The site on RipA, an HTH-type transcriptional regulator from Actinomycetes, posed a mixed chemical problem: a binder had to cover a leucine-rich helix, satisfy the backbone of an exposed strand, and accommodate the arginines around them. Nothing here was measured; every structure and outcome was computed.

The target sequence: MTTGLRPLPAGTGVDAHRHDEHQIVYAGRGVLSVTTEVGSWIAPATRAVLLDQLRHSAEQPLHVPAATDPRLVAVCALLRDDPADNRTLAQLGATAGVSDRTLTRLCRAEFGMSFPQWRTQLRLHHALRLLAEDTPVTVVAHRCGWASSSAFIDVFRRAFGHTPGAHRAQR

The starting minibinder, 85 residues long: PSELERFISAMKDGDILSVTLRPKDDPDDEENAINVRFRKLRGFLEVTVDGDEFIYHDRPEIIKRIADILNRLARLHGYNIIISQ

Predicted structure:
């Protein structure tokens, strides 16, 4: 019989199948639950734990969350295909048959941020790729959908602590 | 340093390193496999987990921390880390 630090409540695997030992193990690192013969019990939790640890590392990374709800996936795919797309959330929602109220709720629930915040993260990510290819700053701003180089420079500086020109010059 | 840390540290600008975490008890389980990709971007390290994208500074202490996260989760959750080049 295997015991853990803190057992789970009864009710898992305690009927006619009790002759099979189930293992309830609490460790400071995770929970090993009672499994059926299928054995598929931890993987969604593993991905969620990985994402949480990456997001909360000692350095705050730029993060572009992925969507899971098919309606939000469809809208986000439009922006990933064209980061410069400046349509409103309502306009993007209309292409996917989704109200902007529903999309606002999904962004908050899945990303922990507003859609405009998510769009900015995506654009900054795209900008870094273009700058690494020596794309001129004015071209980067335009391709990523900023109204002006000044707007891009301000957002980039706030996110990374230096201007896009200084970043590009780091060759 | 771990094998993963060494591979990430050796990457040059523009290199891509693909890593898959697979459950030990069902290695063919594609639903629960986790795909992680590393890419160097001139002073930054991009880490992509399936569809989630993270950008960090390309520094040894950050690389070590990310490698440690992956190695620890693989040990605790019963995954193999498979590195492809």
């Amino acid at each position: 019989m295997t015991t853990g630090l803190r057992p789970l409540p009864a009710g898992t695997g305690v009927d006619a199948h009790r002759h099979d030992e189930h293992q309830i193990v609490y460790a400071g690192r995770g929970v090993l639950s009672v499994t059926t013969e299928v054995g598929s019990w931890i993987a969604p939790a593993t991905r969620a734990v990985l994402l949480d640890q990456l997001r909360h590392s000692a350095e705050q990374p730029l993060h572009v969350p992925a969507a899971t709800d098919p309606r939000l996936v469809a809208v986000c795919a439009l922006l990933r295909d064209d980061p410069a797309d400046n349509r409103t959330l309502a306009q993007l929602g209309a292409t996917a048959g989704v109200s902007d109220r529903t999309l606002t709720r999904l962004c908050r629930a899945e990303f922990g941020m507003s859609f405009p915040q998510w769009r900015t993260q995506l654009r900054l990510h795209h900008a870094l790729r273009l700058l690494a290819e020596d794309t001129p700053v004015t071209v980067v701003a335009h391709r990523c959908g900023w109204a002006s180089s000044s707007a891009f420079i301000d957002v980039f500086r706030r996110a990374f602590g230096h201007t896009p020109g200084a970043h590009r010059a780091q060759r | 340093p771990s094998e993963l840390e060494r591979f990430i540290s050796a990457m040059k600008d523009g290199d891509i390193l693909s890593v898959t975490l697979r459950p030990k008890d069902d290695p063919d389980d594609e639903e629960n496999a986790i795909n992680v990709r590393f890419r160097k971007l001139r002073g930054f390290l991009e880490v992509t987990v399936d569809g989630d994208e993270f950008i960090y500074h390309d520094r040894p202490e950050i690389i070590k921390r990310i490698a440690d996260i992956l190695n620890r989760l693989a040990r605790l959750h019963g995954y193999n880390i498979i590195i492809s080049q």

The binder paired its fourth strand with RipA Leu62 and Val64 and laid its second helix along the leucine-rich helix. In each round a script mutated the incumbent, the best binder so far.

Round 1 introduced p.Arg42Asn + p.Ile62Val. The binder's loop residue Arg42 had a salt bridge to RipA Asp134 and hydrogen bonds to the target backbone at Ala132 and Arg168; its helical Ile62 touched RipA Glu59. The predicted interaction was essentially undisturbed. Asn42 lay against target Ala132 and Arg171, its backbone bonding to His167, so the salt bridge appeared replaceable.

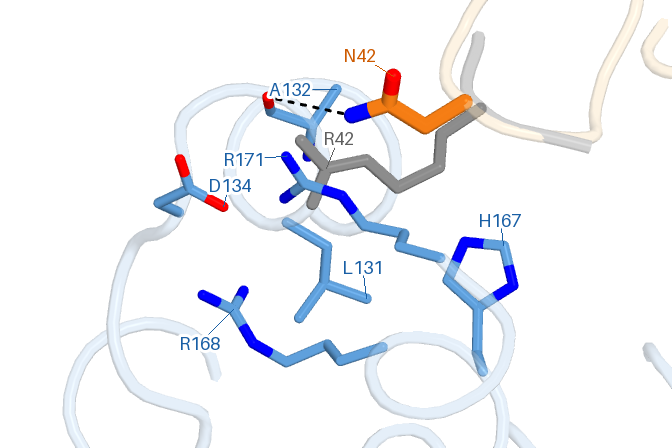
p.Arg42Asn beside RipA Ala132, Asp134 and Arg171, with the old side chain gray, the new one orange and target residues blue. These views use one predicted model apiece and draw its polar contacts as dashes; the text counts only contacts that most of the models share.

Round 2 tried p.Phe54Leu + p.His77Ser. Phe54, on the binder's fourth strand, had contacted RipA Leu51, Leu54, Arg55, Pro61 and His63, while helical His77 hydrogen-bonded to RipA Thr46. Introduced together, the mutations had little effect on predicted binding. The leucine kept target Leu54, Pro61 and His63, apparently enough, and the serine gave up the hydrogen bond without evident cost.

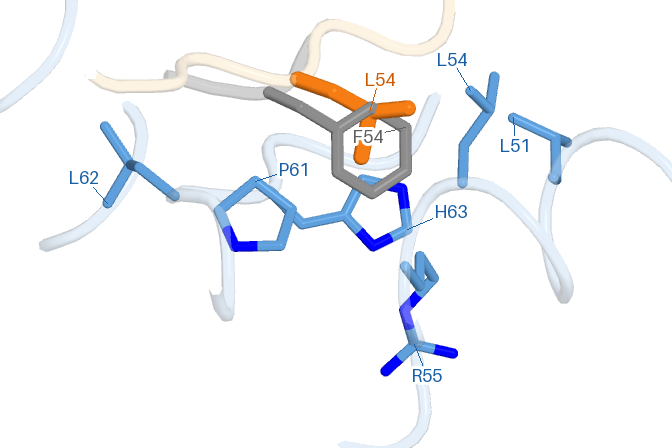
p.Phe54Leu among RipA Leu51, Leu54, Pro61 and His63.

Round 3 made p.Glu46Arg + p.Ile55Leu. Glu46, on the binder's third strand, had bonded to RipA His125 and Arg129; Ile55, on the fourth, sat against target Leu62, His125 and Leu128. The modelled interface was far worse than the incumbent's. Arg46 lost both polar links, and Leu55 moved toward target Phe160. A positive charge facing RipA Arg129 was a plausible cause.

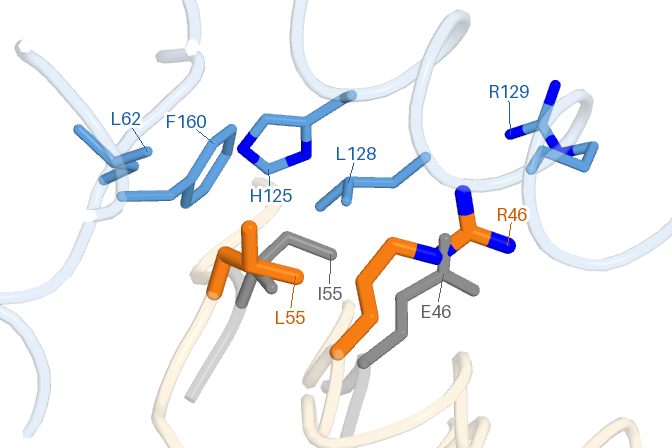
p.Glu46Arg + p.Ile55Leu near RipA His125, Leu128 and Arg129.

Round 4 brought p.Glu31Asp + p.Phe54Glu, changing a loop residue that grazed RipA Arg47 and the ring that covered target Leu51 and Leu54. By prediction, this probably left the binder holding less tightly. Glu54 gained a salt bridge to RipA Arg55 and a hydrogen bond to His63 but abandoned the leucines, suggesting that polar links did not repay the lost burial.

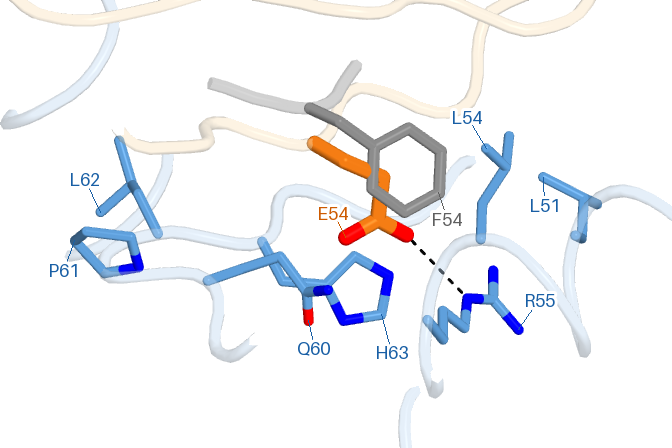
p.Phe54Glu with RipA Leu51, Leu54, Arg55 and His63.

Round 5 tested p.Leu41Glu + p.Glu46Met. Both strand residues had met RipA Arg129, the leucine by packing and the glutamate by charge. Relative to the incumbent, the pair was predicted to be detrimental. Glu41 touched target Ala132 without forming a salt bridge, and Met46 rested on target Leu128. Losing the bonds to RipA His125 and Arg129 again seemed the likely cost.

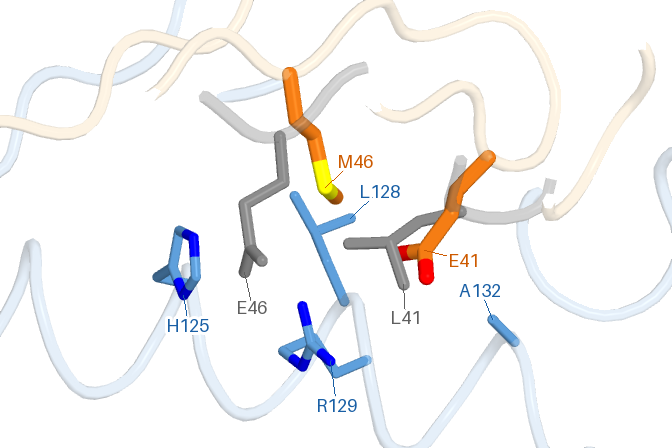
p.Leu41Glu + p.Glu46Met facing RipA His125, Leu128, Arg129 and Ala132.

Round 6 introduced p.Gly51Tyr + p.Leu70Val. The binder's loop glycine had skirted RipA Val64, Ala66 and Arg80, and its helical Leu70 touched RipA Leu50. These mutations severely undermined the predicted interaction. The complex could not be placed reliably, leaving no contacts to interpret; perhaps the loop needed glycine's small size or flexibility.

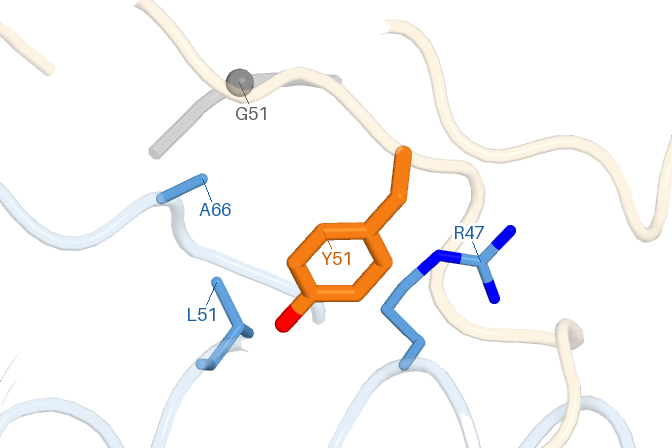
p.Gly51Tyr laid onto the earlier design's pose, near RipA Arg47, Leu51 and Ala66.

Round 7 combined p.Ile55Leu + p.Leu70Ile, swapping isomers at positions facing RipA His125 and Leu50, respectively. In this binder, the swaps left modelled binding about the same. Leu55 preserved the strand pairing and traded target His125 for Phe160, while Ile70 scarcely reached target Leu50. That tolerance pointed to p.Glu46Arg as the main liability in round 3.

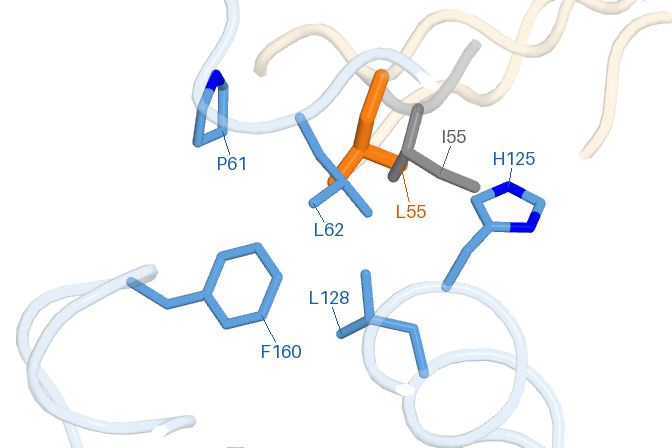
p.Ile55Leu among RipA Leu62, His125, Leu128 and Phe160.

Round 8 made p.Arg42Met + p.Phe44Ile. Arg42 had bridged to RipA Asp134, and Phe44, on the binder's third strand, spanned target Leu128, Phe160 and His167. The computed interface fell below the incumbent's. Met42 packed broadly, but Ile44 reached only target Leu128. Since the arginine had been replaceable earlier, the missing ring was the likelier cause.

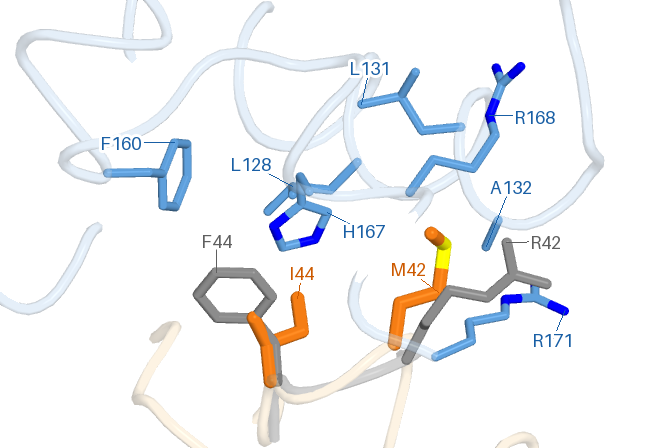
p.Arg42Met + p.Phe44Ile beside RipA Leu128, Ala132, Phe160 and His167.

Round 9 put p.Ile66Lys + p.Leu73Lys into the binder's second helix, where Ile66 had covered RipA Leu54, and Leu73 RipA Val49 and Leu50. The expected result was looser binding. Lys66 found polar partners in target Ser57 and Glu59, and Lys73 retained only target Val49. Each had left a leucine, which suggested that this face needed hydrophobic cover.

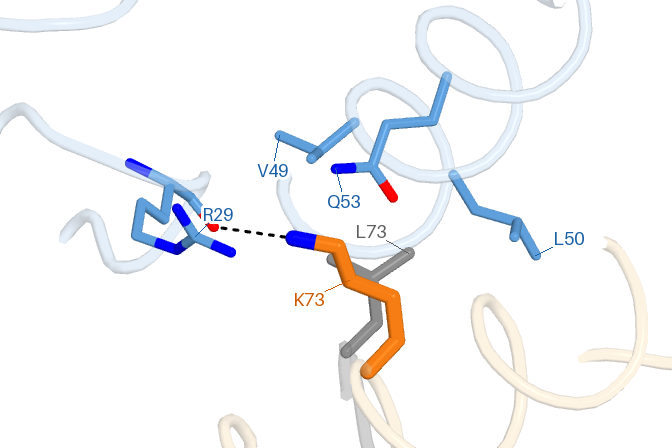
p.Leu73Lys next to RipA Val49, Leu50 and Gln53.

Round 10 tried p.Thr48Ile + p.Ile55Val. Thr48, on the binder's third strand, had no consistent partner; Ile55 lay against RipA Leu62, His125 and Leu128. The pair was predicted to benefit binding and was carried forward in a new incumbent. Val55 kept those contacts, Ile48 only brushed target Arg129, and binder Glu46 and Glu53 gained packing on target His125 and Val64, respectively. Valine may have let the sheet settle closer, or isoleucine may have steadied it; neither was tested alone.

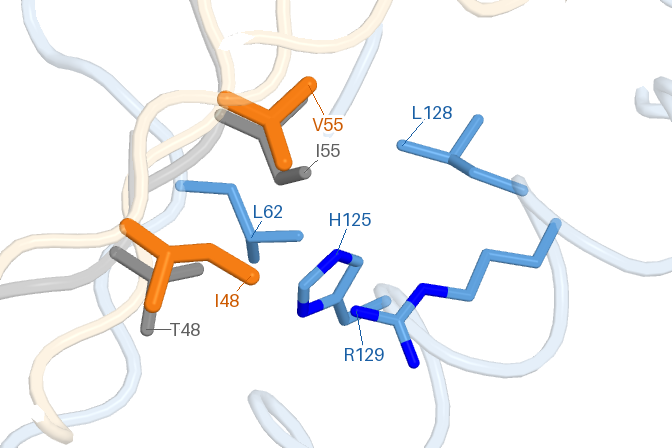
p.Thr48Ile + p.Ile55Val with RipA Leu62, His125, Leu128 and Arg129.

Round 11 applied p.Ile34Ser + p.Val55Ile. Ile34, on the binder's second strand, had leaned on RipA Thr46 and Arg47, while Val55 paired with target Leu62. The modelled interaction was badly undermined. The binder shifted, Ser34 made little contact, and binder His77 lost its bond to target Thr46. Ile55 kept the valine's partners, making the serine the stronger suspect, though the reversion may have contributed.

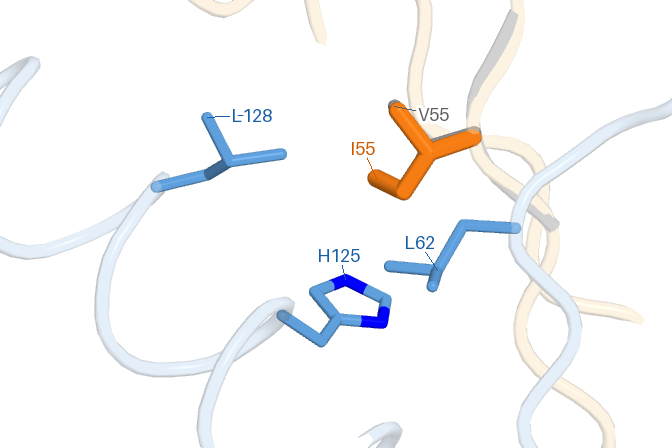
p.Val55Ile near RipA Leu62, His125 and Leu128, with the old binder laid onto the new pose.

Round 12 altered fourth-strand neighbours with p.Phe54Ile + p.Val55Met; the first had faced RipA's leucine-rich helix, the second target Leu62, His125 and Leu128. Once introduced, they impaired predicted binding. Ile54 lost target Leu51 and Arg55, Met55 kept its partners, and contacts farther along the strand rearranged. Branching near the backbone at 54 or extra length at 55 could have been responsible.

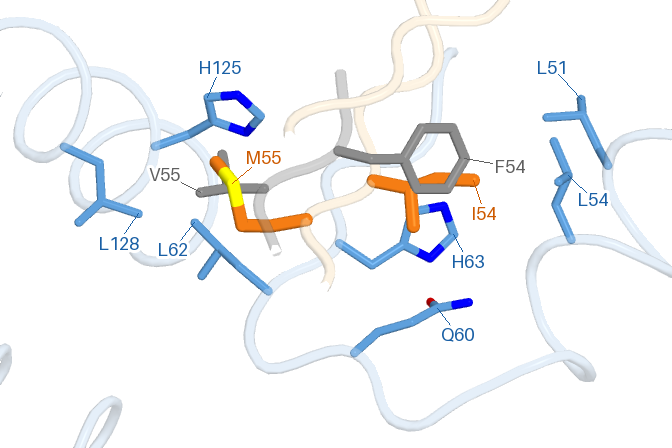
p.Phe54Ile + p.Val55Met among RipA Leu51, Leu54, Leu62 and His125.

Round 13 tested p.Asp25Trp + p.Leu41Glu. The binder's loop residue Asp25 had made no lasting contact, and its Leu41 now rested on RipA Ala132. The predicted interface was poorer than the incumbent's. Trp25 reached target Gly39 and Ile42, and Glu41 still met Ala132, but binder Glu53 lost packing on target Val64 and His125. The cause was unclear, although both designs carrying Glu41 had fared worse.

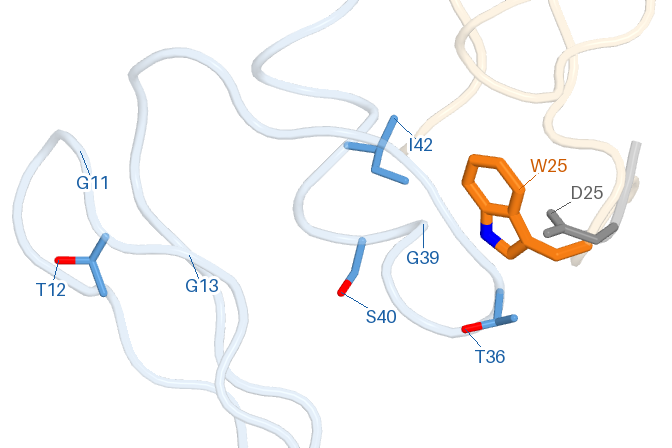
p.Asp25Trp beside RipA Gly39, Ser40 and Ile42.

Round 14 brought p.Ile34Leu + p.Leu70Phe, where Ile34 had touched RipA Thr46 and Arg47, and Leu70 RipA Leu50. The binder was expected to hold about as tightly as before. Leu34 retained target Arg47, and Phe70 extended to target Leu54 as binder Ile66 lost it. Hydrophobic contact seemed merely to have been redistributed.

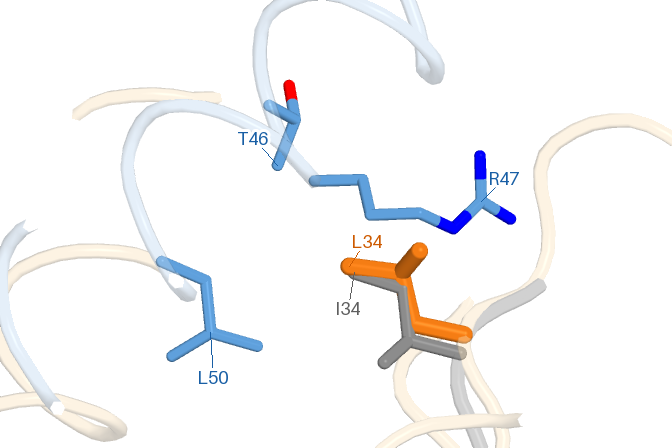
p.Ile34Leu against RipA Thr46, Arg47 and Leu50.

Round 15 made p.Ile34Trp + p.Val55Ser, at the positions facing RipA Thr46 and Arg47 and the target's Leu62, His125 and Leu128 cluster. The pair was predicted to be strongly detrimental. Ser55 kept its backbone pairing but lost target His125 and Leu128; Trp34 exchanged target Arg47 for Leu50. Either an underfilled hydrophobic site or the tryptophan's bulk could have explained it.

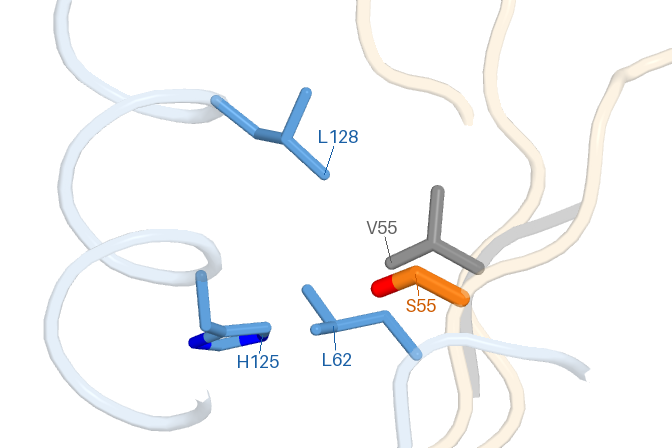
p.Val55Ser facing RipA Leu62, His125 and Leu128.

Round 16 introduced p.Arg42Pro + p.Arg65Ala, replacing the loop arginine bridged to RipA Asp134 and a helical one touching RipA Ala58. The computed interaction was about as strong as before. The pose shifted, Ala65 lost contact, and Pro42 met target Ala132, His167 and Arg171 much as asparagine had. Neither arginine seemed essential.

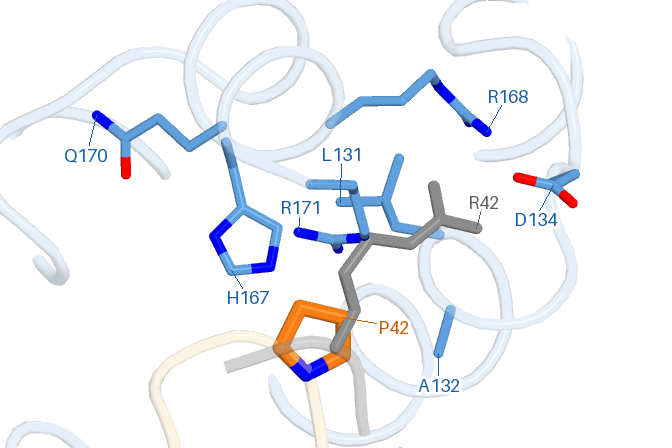
p.Arg42Pro near RipA Ala132, Asp134, His167 and Arg171.

Round 17 tried p.Pro23Leu + p.Tyr56Phe. Pro23, on the binder's first strand, had no regular partner; Tyr56, on the fourth, hydrogen-bonded to the backbone of RipA Leu54 and touched target Glu59 and Pro61. In this binder the pair improved predicted binding and was kept. Phe56 settled against target Leu54, Ala58 and Gln60, binder Phe44 and His57 gained target Pro61, and Leu23 only grazed target Ile42. Removing the hydroxyl plausibly freed the ring for more hydrophobic packing, though the leucine may also have helped.

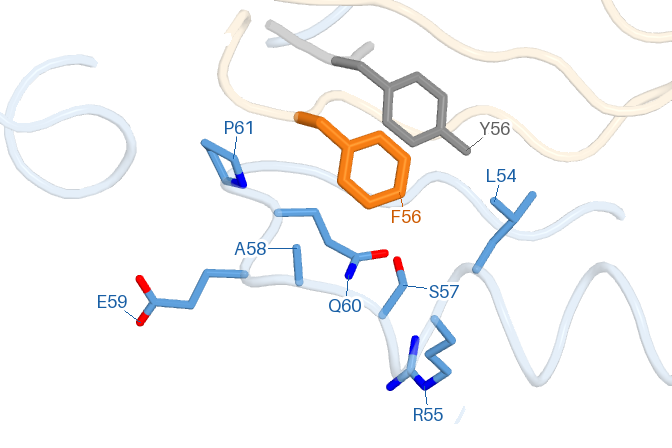
p.Tyr56Phe among RipA Leu54, Ala58, Gln60 and Pro61.

The best design overall carried p.Pro23Leu + p.Thr48Ile + p.Ile55Val + p.Tyr56Phe, and its confidently modelled interface was predicted to be far better than the starting one.

Its sequence: PSELERFISAMKDGDILSVTLRLKDDPDDEENAINVRFRKLRGFLEVIVDGDEFVFHDRPEIIKRIADILNRLARLHGYNIIISQ

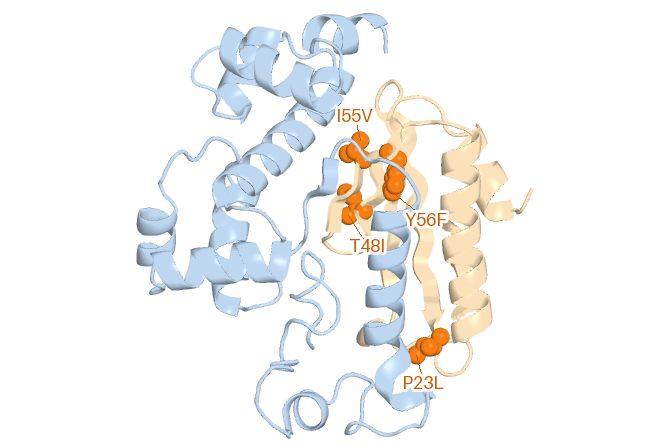
The whole final complex, with RipA pale blue, the binder pale orange and the side chains that differ from the start as orange spheres.

The predictions favored a binder whose fourth strand paired with RipA Leu62 and Val64 and carried hydrophobic side chains: phenylalanine or leucine at 54, compact valine at 55, and phenylalanine at 56. They also favored binder Glu46 opposite target His125 and Arg129, a ring at binder position 44, and nonpolar residues at 34, 66, 70 and 73 along the leucine-rich helix. Binder positions 42, 62, 65 and 77 appeared more forgiving.

They argued against charges at binder positions 41, 54, 66 and 73, losing the acid at 46, serine at 55, serine or tryptophan at 34, and possibly bulk at 51. Because mutations always came in pairs, each assignment remained an inference, but designs that exchanged cover of RipA's leucines for new salt bridges were predicted to bind less well.